Designing an antibody against a Myroides DUF3887 protein

The target is a DUF3887 domain-containing protein from Myroides, or possibly one domain of it. Its site combines a helical surface, bearing aromatic and polar side chains, with a neighbouring charged strand and loop.

Target sequence: MRKIFTILLMALAFVACKDTKQSKSLGDQRAGESVIGYYYSFVMSQQFDSIANYVDDDSFTDQQVADLLKVIKERKDSLGTVQSFKMTDWKLTEQNKKEKTKDFYFDYEVTYANKTTKERVFLERDGKELKISKIEFDVQ

Starting antibody Fv: VH: EVQLQQSGPVLVKPGASVKISCKASGYTFTDYEIHWVRQSNGKSLEWIGRIDPEDDWTSYKHNFKDKASLTVDKSSSTAYMELHSLTSEDSAVYYCARQGFDYWGQGTTLTVSS VL: QAVVTQESALTTSPGETVTLTCRSSTGLISDLHGVNWVQEKPDHLFTGLIAGNSYRLPGVPARFSGSLIGDKAALTITGAQTEDEAIYFCALAMPPIVVFGGGTKLTVL

Here is the predicted structure of the unmutated complex.
């Protein structure tokens, strides 16, 4: 039994999938949606200090985190609050076998009070943890 | 019987570092993460971070990433938390807990006083 | 601006059913990671009760059950006993972090 105690109830559902490469792809989608879901939920609730937990420290300097938070606040000021978000697509974009990392993007339809737009959230899995490595706003 | 035994209370001055130990027994140490939590004012619980004893992987809440350093010694089934650059705001009771929060250490009281 | 909210205090009587709740300010409780419930008794004695919303941990009395009710996680004590007087915390997995509620003081009179 590895380390995912909270998965004791879920271990039975995932036992057959733990060690297959196809199952890892499905697990990656669910894990990515979970991380990004909490990110958007903190944006919606305007808990900006909590957002820093969701960005990758290797991808973001402290100044870059501050810049991202500034962009999020400016978007709230111009577009209104985020009302909802929905994943529309995702992709494994790179897998580095030497570093055992994976890169993804997830496309979200994000509904602000005044506008619906697409945002692309990039994630990097570095071992056991998925974190945001980049966000693109107003994607075509 | 699963037990997590922590080191005793610590009194230090501001700016010091301390290392709190958590010795595990009654189970296979490498099968479960060790989580660290602090309790301020006798009520509030704050999650600090976790360590996987199997491969030393760590994860921290962002505001603790420069405050705490988590390590393990597999040969003694002991987890450690080092706290750096202590201030009076760090005064609290610190707990180790096994993954799932089923078993907890008895707590280590840290007092930072000038 | 608490992220995870619990009742600050509840009072019940022996034999009664009482339900403690845990709510996220985000409204999102993932069934992938779930809510854990922990009991604190006097002298900092912490013991796990429930993992993954509803899994009763080994050795926990059957009167304790966990569930999701609407947008809340719930700990239900069916037939409360005087020894159940304690502080109860929920811990919400919000990967990559864990967030604790403020705790509910349960009094059994």
């Amino acid at each position: 039994m590895r380390k995912i105690f909270t998965i004791l109830l879920m271990a039975l559902a995932f036992v057959a999938c733990k060690d297959t490469k196809q199952s890892k792809s499905l697990g990656d989608q669910r894990a990515g949606e979970s991380v990004i879901g909490y990110y958007y939920s903190f944006v919606m609730s305007q808990q900006f200090d909590s957002i820093a937990n969701y960005v990758d420290d290797d991808s973001f300097t402290d100044q870059q985190v501050a810049d991202l938070l500034k962009v999020i606040k400016e978007r709230k000021d111009s577009l209104g609050t985020v009302q909802s978000f929905k994943m529309t697509d995702w992709k494994l974009t790179e897998q580095n076998k030497k570093e055992k990392t994976k890169d993804f993007y997830f496309d979200y339809e994000v509904t602000y009070a005044n506008k619906t737009t697409k945002e692309r959230v990039f994630l990097e899995r570095d071992g056991k943890e998925l974190k945001i490595s980049k966000i693109e706003f107003d994607v075509q | 019987e699963v037990q997590l035994q922590q080191s005793g209370p610590v009194l230090v001055k501001p700016g010091a570092s301390v290392k709190i130990s958590c010795k595990a027994s009654g189970y296979t140490f490498t099968d479960y993460e060790i989580h660290w939590v602090r309790q301020s004012n006798g009520k509030s619980l704050e999650w600090i971070g976790r360590i996987d004893p199997e491969d030393d992987w760590t994860s921290y809440k962002h505001n603790f990433k420069d405050k705490a350093s988590l390590t393990v010694d597999k040969s003694s089934s002991t987890a450690y938390m080092e706290l750096h650059s202590l201030t009076s705001e760090d005064s609290a009771v610190y707990y180790c807990a096994r993954q799932g929060f089923d078993y907890w250490g008895q707590g280590t009281t840290l007092t930072v006083s000038s | 601006q608490a992220v995870v909210t619990q009742e600050s205090a509840l009072t019940t009587s022996p034999g009664e059913t009482v339900t403690l709740t845990c709510r996220s300010s985000t409204g999102l409780i993932s069934d992938l990671h779930g809510v854990n419930w922990v009991q604190e008794k006097p002298d900092h004695l912490f013991t796990g009760l429930i993992a993954g919303n509803s899994y009763r941990l080994p050795g926990v009395p059957a009167r304790f059950s966990g569930s999701l009710i609407g947008d809340k996680a719930a700990l239900t004590i069916t037939g409360a006993q005087t020894e159940d007087e304690a502080i109860y915390f929920c811990a919400l997995a919000m990967p990559p972090i864990v967030v604790f509620g403020g705790g509910t003081k349960l009094t059994v009179l």

Numbering runs sequentially along each chain. Each candidate is compared with the parent sequence, meaning the best design so far. All structures and binding outcomes here are computational estimates, and none has been measured.

What does light-chain I29K do, given that Ile29 in CDR-L1 only grazes target Tyr38? Computed binding goes down. The lysine finds no steady partner and the antibody shifts. Light-chain Asp31 reaches Tyr38 and heavy-chain Lys65 meets target Asp57, but light-chain Met94 leaves target Phe42. The isoleucine may help shape its loop in a way a charged residue cannot.

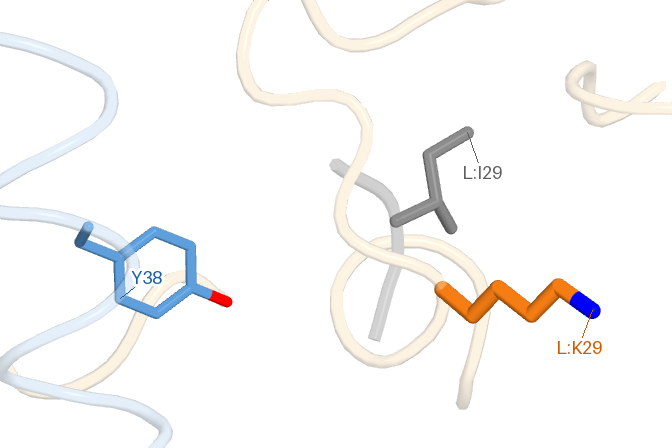
Light-chain I29K beside target Tyr38, with the old side chain gray, the new one orange and target residues blue. In every panel, a dashed line is a polar contact in that particular model; only those that persist from model to model count as bonds in the text.

How does heavy-chain R50L fare with light-chain L57I/P96S? Arg50 lightly touches target Glu129, Leu57 has no steady contact, and Pro96 in CDR-L3 rests against target Tyr54, Glu129 and Lys131. The candidate is far less likely to bind, by the model. No reliable pose emerges. Removing a positive charge near Glu129 or loosening CDR-L3 could be responsible, but the effects cannot be separated.

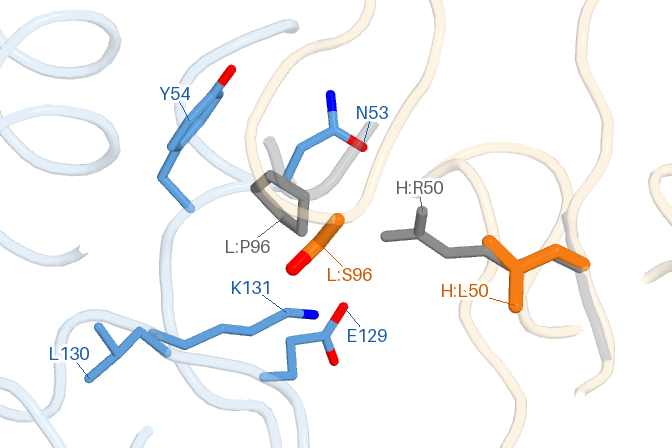
Light-chain P96S and heavy-chain R50L, laid onto the parent's pose, near target Tyr54, Glu129 and Lys131.

What follows from heavy-chain Y32M with light-chain S30A/L32F? Tyr32 brushes target Met1 and Arg2, the backbone of Ser30 hydrogen-bonds to target Tyr38, and Leu32 lies against target Arg30. The result is a large predicted loss. With no dependable placement for the antibody, contacts cannot explain it.

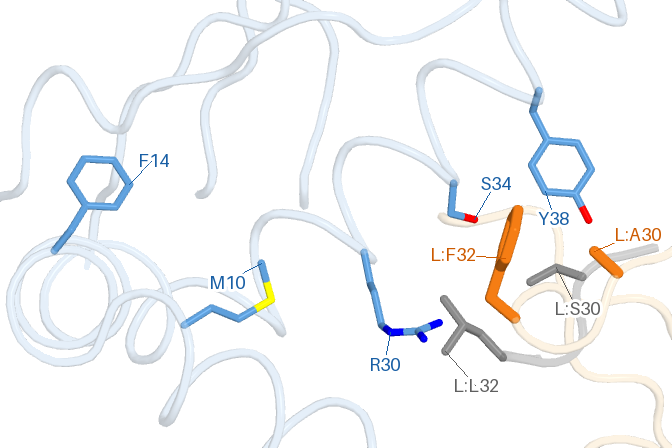
Light-chain S30A/L32F near target Arg30, Ser34 and Tyr38.

What happens with light-chain S30K alone, at the serine whose backbone bonds to target Tyr38? Predicted affinity is essentially unchanged. The lysine has no lasting contact, and light-chain Leu28 lets go of target Gly37 and Tyr38, so these CDR-L1 contacts appear dispensable. The parent sequence stays.

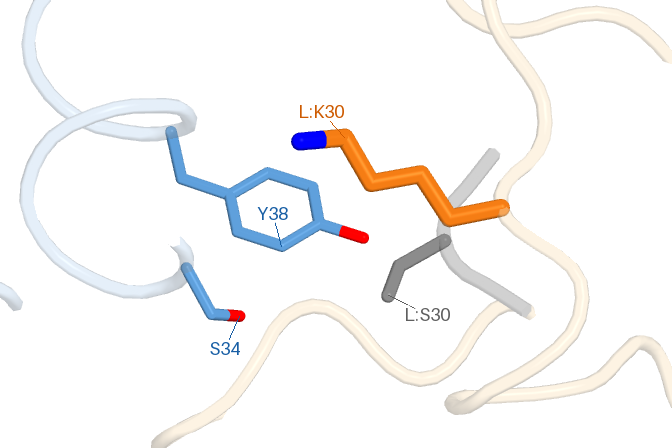
Light-chain S30K near target Ser34 and Tyr38.

What is the effect of heavy-chain Y32W with light-chain S30Y/I97F? Tyr32 skims target Met1 and Arg2, Ser30 has its backbone bond to target Tyr38, and Ile97 in CDR-L3 sits against target Asn53. Computed binding drops sharply. The model settles on no trustworthy pose. Each side chain grows, so crowding is possible, though no single mutation can be blamed.

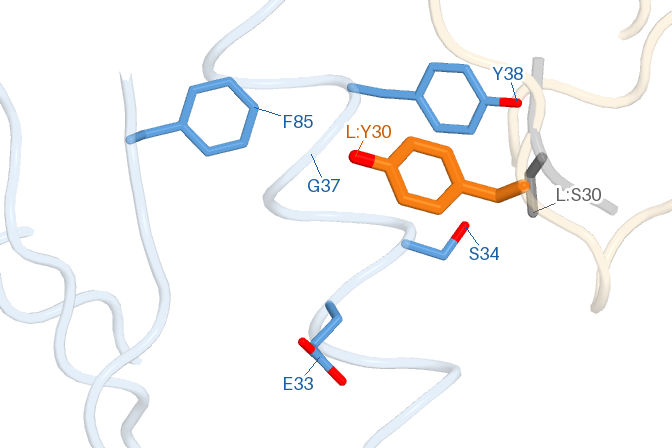
Light-chain S30Y near target Ser34, Gly37 and Tyr38.

Where does heavy-chain D102G with light-chain L28V/G34I lead? Of these, only Leu28 has steady contacts, with target Gly37 and Tyr38. The candidate is about as likely to bind, by the model. Val28 loses those contacts, Gly102 makes none, and Ile34 meets target Ala11 and Leu12. In a shifted pose, heavy-chain His62 and Lys65 gain contact with target Asp57, while heavy-chain Ser59 loses its bond to target Glu129. These exchanges may cancel, and the mutations are not kept.

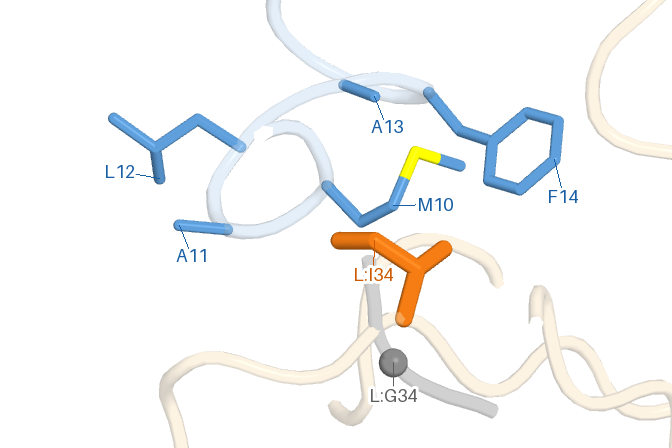
Light-chain G34I, with the old binder laid onto the new pose, near target Met10, Ala11 and Leu12.

How does the complex respond to light-chain T26I/N53T/P96N? Thr26 in CDR-L1 lies on target Ser41 and Phe42, Asn53 has no steady partner, and Pro96 contacts target Tyr54, Glu129 and Lys131. Predicted affinity increases, and this becomes the parent sequence. The pose shifts, and Ile26 adds target Tyr38 to its contacts, plausibly because a more hydrophobic side chain suits the aromatic patch. Asn96 stays against Tyr54 and Glu129 and hydrogen-bonds to the backbone of target Leu130, which proline cannot do with its side chain. Thr53 makes no steady contact. Credit belongs to the set as a whole.

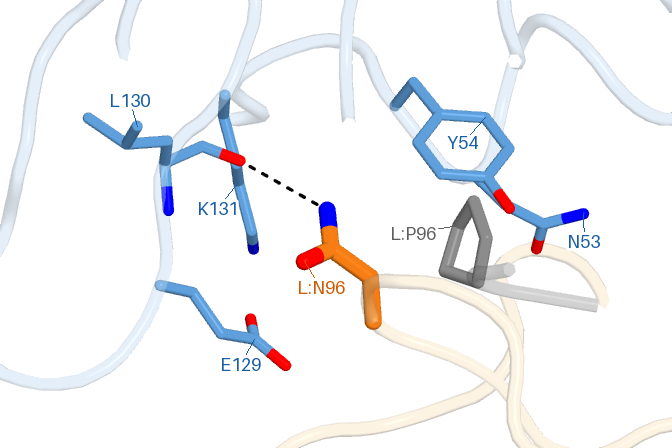
Light-chain P96N near target Tyr54, Glu129 and Leu130.

What comes of heavy-chain E33D with light-chain L32I/N96H? Glu33 just reaches target Lys18, Leu32 now rests on target Leu9, and Asn96 holds its bond to the target's Leu130 backbone. The mutations are predicted to destabilize the complex severely. No convincing pose remains. A histidine ring may not reproduce asparagine's bonding geometry, but the other mutations could also be responsible.

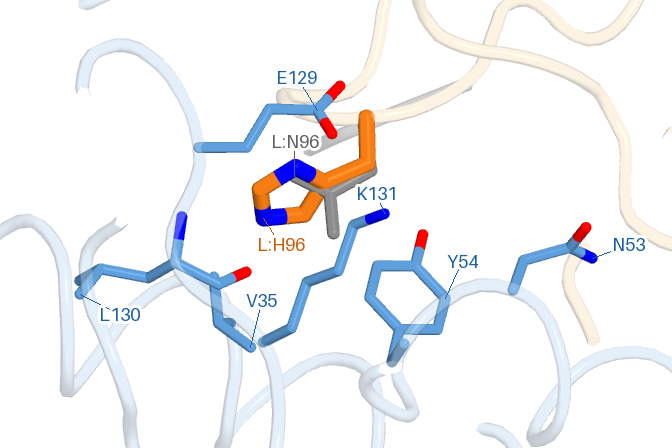
Light-chain N96H, laid onto the parent's pose, near target Tyr54, Glu129 and Leu130.

What does light-chain S54T/P95K/I97W do? Ser54 has no steady contact, Pro95 lies against target Ser34, Val35, Tyr38 and Tyr54, with a backbone bond to the last, and Ile97 touches only target Asn53. Computed binding goes up, and all of these mutations carry forward. In the shifted pose, Trp97 spreads across target Phe42, Ser50, Asn53 and Tyr54 and hydrogen-bonds to Tyr54. Its broad ring and polar NH seem well suited to this partly aromatic, partly polar surface. Lys95 keeps the packing on Ser34, Val35 and Tyr38, while Thr54 has no steady partner. Light-chain Met94 also regains a backbone bond to Tyr54, and heavy-chain His62 bonds to target Asp57.

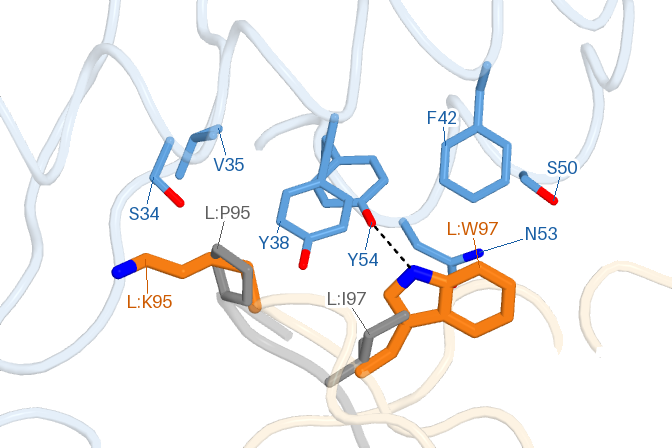
Light-chain P95K/I97W near target Tyr38, Phe42, Asn53 and Tyr54.

How does heavy-chain Q99I fare with light-chain N96K/W97T? Gln99 in CDR-H3 grazes target Thr6, while Asn96 and Trp97 both lie against target Tyr54 and make the hydrogen bonds just described. Predicted affinity decreases steeply. The antibody has no reliable pose, perhaps because adjacent CDR-L3 anchors are replaced together, although Ile99 may contribute.

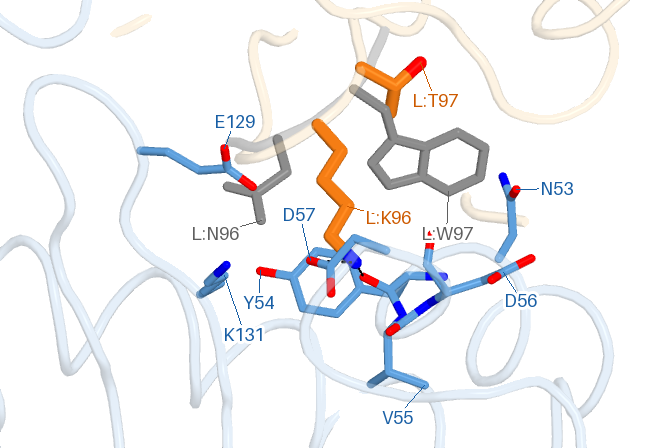
Light-chain N96K/W97T near target Asn53, Tyr54 and Glu129.

What happens when light-chain W97I alone replaces the ring that covers target Phe42, Ser50, Asn53 and Tyr54? This is a predicted loss. Isoleucine reaches only Asn53, and heavy-chain His62 loses its bond to target Asp57. This comparison isolates the tryptophan, whose value probably comes from its wider coverage and its hydrogen bond to Tyr54.

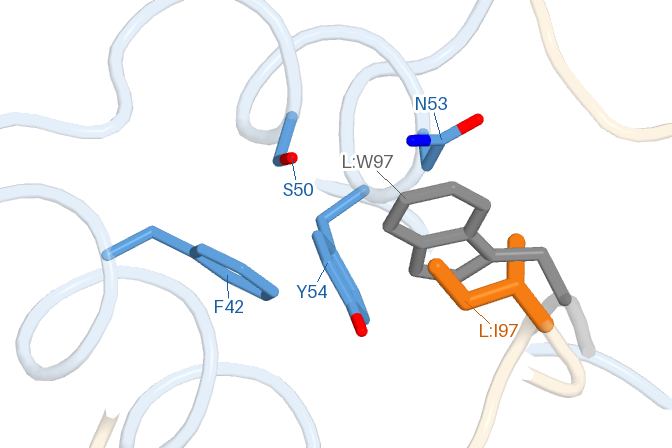
Light-chain W97I near target Phe42, Ser50, Asn53 and Tyr54.

What follows from light-chain I26T/N96P/W97I, which restores the starting residues at these positions? Ile26 lies on target Tyr38, Ser41 and Phe42, Asn96 bonds to target Leu130, and Trp97 covers the patch around target Tyr54. The candidate is much less likely to bind, by the model. Thr26 no longer reaches Tyr38, Pro96 lacks the Leu130 bond, and Ile97 touches only target Asn53. Light-chain Lys95 also comes away from the target helix. The loss exceeds that of W97I alone, suggesting that Ile26, Asn96 or both matter too.

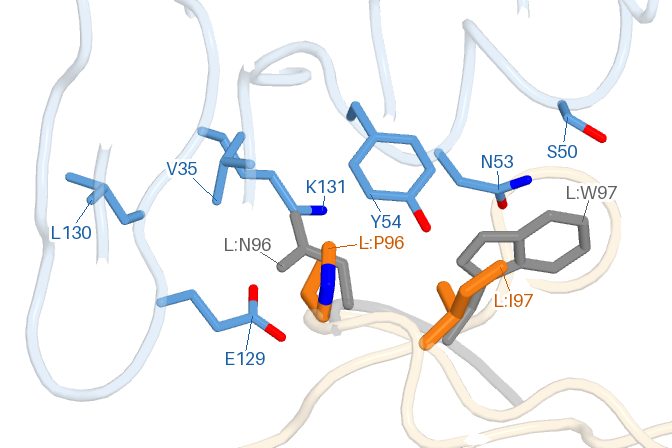
Light-chain N96P/W97I near target Asn53, Tyr54, Glu129 and Leu130.

What is the effect of heavy-chain G in place of aspartate, the mutation D31G, at a CDR-H1 position that only brushes target Arg2 and Lys3? Computed binding falls a long way. No dependable pose is found, which such faint contacts do not explain. Glycine may loosen the loop, or the lost negative charge may have attracted these basic residues.

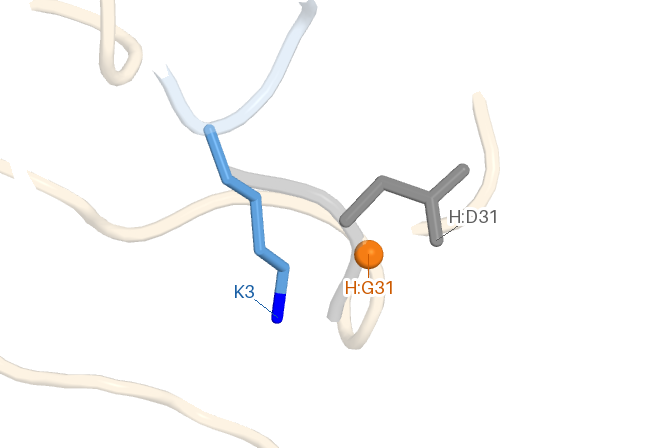
Heavy-chain D31G near target Lys3.

How does the complex respond to heavy-chain D55N/S59G/G100I? In CDR-H2, Asp55 forms a salt bridge with target Lys128 and Ser59 hydrogen-bonds to target Glu129, while Gly100 in CDR-H3 has no steady contact. The model predicts strong destabilization. None of the new residues holds on to the target, the pose shifts, and heavy-chain Arg50 loses its salt bridge to Glu129. Dismantling this polar network is the likely cause, though a cost from Ile100 cannot be excluded.

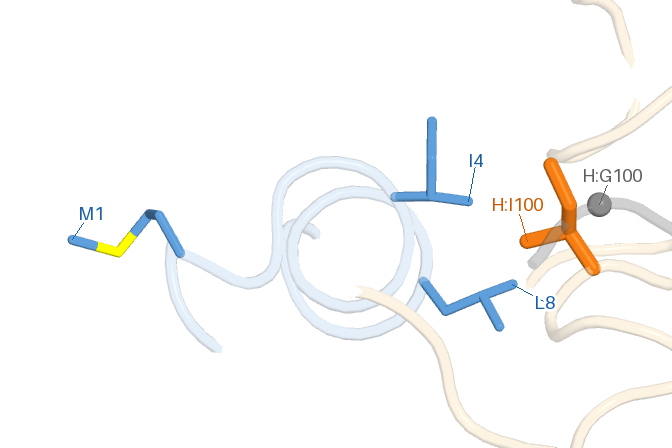
Heavy-chain G100I near target Met1, Ile4 and Leu8.

What does heavy-chain Q99E do, where the glutamine only grazes target Thr6? Predicted affinity increases, and the mutation is kept. Glu99 has no steady target contact, so direct contacts do not explain the gain. Longer-range attraction to target Arg2 and Lys3 is one possibility.

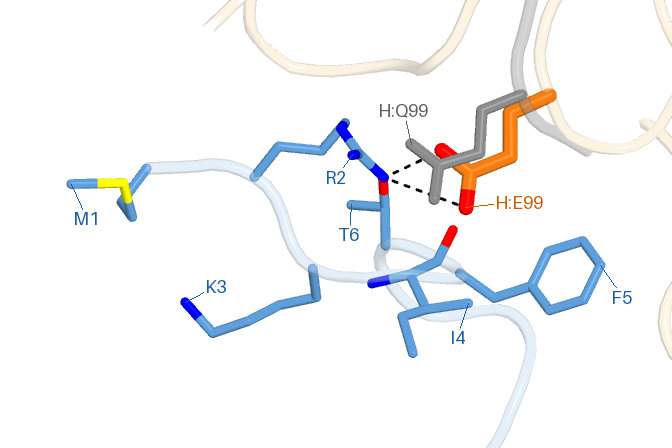
Heavy-chain Q99E near target Arg2, Lys3 and Thr6.

This last candidate is the best overall, combining light-chain T26I/N53T/S54T/P95K/P96N/I97W with heavy-chain Q99E. It is far more likely to bind than the starting antibody, by the model, and its interface is predicted with confidence.

Final sequence: VH: EVQLQQSGPVLVKPGASVKISCKASGYTFTDYEIHWVRQSNGKSLEWIGRIDPEDDWTSYKHNFKDKASLTVDKSSSTAYMELHSLTSEDSAVYYCAREGFDYWGQGTTLTVSS VL: QAVVTQESALTTSPGETVTLTCRSSIGLISDLHGVNWVQEKPDHLFTGLIAGTTYRLPGVPARFSGSLIGDKAALTITGAQTEDEAIYFCALAMKNWVVFGGGTKLTVL

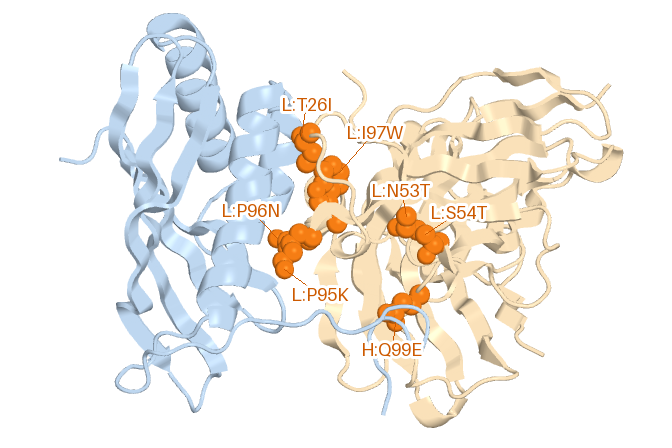
The whole final complex, with the target pale blue, the binder pale orange and side chains that differ from the start as orange spheres.

The predictions favor a light chain that covers the target's Tyr38, Phe42 and Tyr54. Tryptophan at light-chain 97 has the clearest support, offering both a broad ring and a hydrogen bond. Hydrophobic Ile26 on the helix and a small polar Asn96 facing the target's Leu130 backbone are supported jointly, while light-chain Met94 and Lys95 add packing on Tyr38.

On the heavy chain, the predictions favor complementary charge and hydrogen bonding: Asp52 and Asp55 against target Lys128, and Arg50 and Ser59 against target Glu129, with Trp57 lying across both. Framework His62 and Lys65 extend the interface to target Asp57. Acidic residues are also preferred at heavy-chain 31 and 99, despite little direct contact. Heavy-chain Asp66 sits near the like-charged target Asp62, a possible weakness that remains untested.

The changes to avoid, by the model, are replacing light-chain Trp97 with a smaller aliphatic residue, putting lysine at light-chain 29 or glycine at heavy-chain 31, and stripping CDR-H2 of the polar groups that meet target Lys128 and Glu129.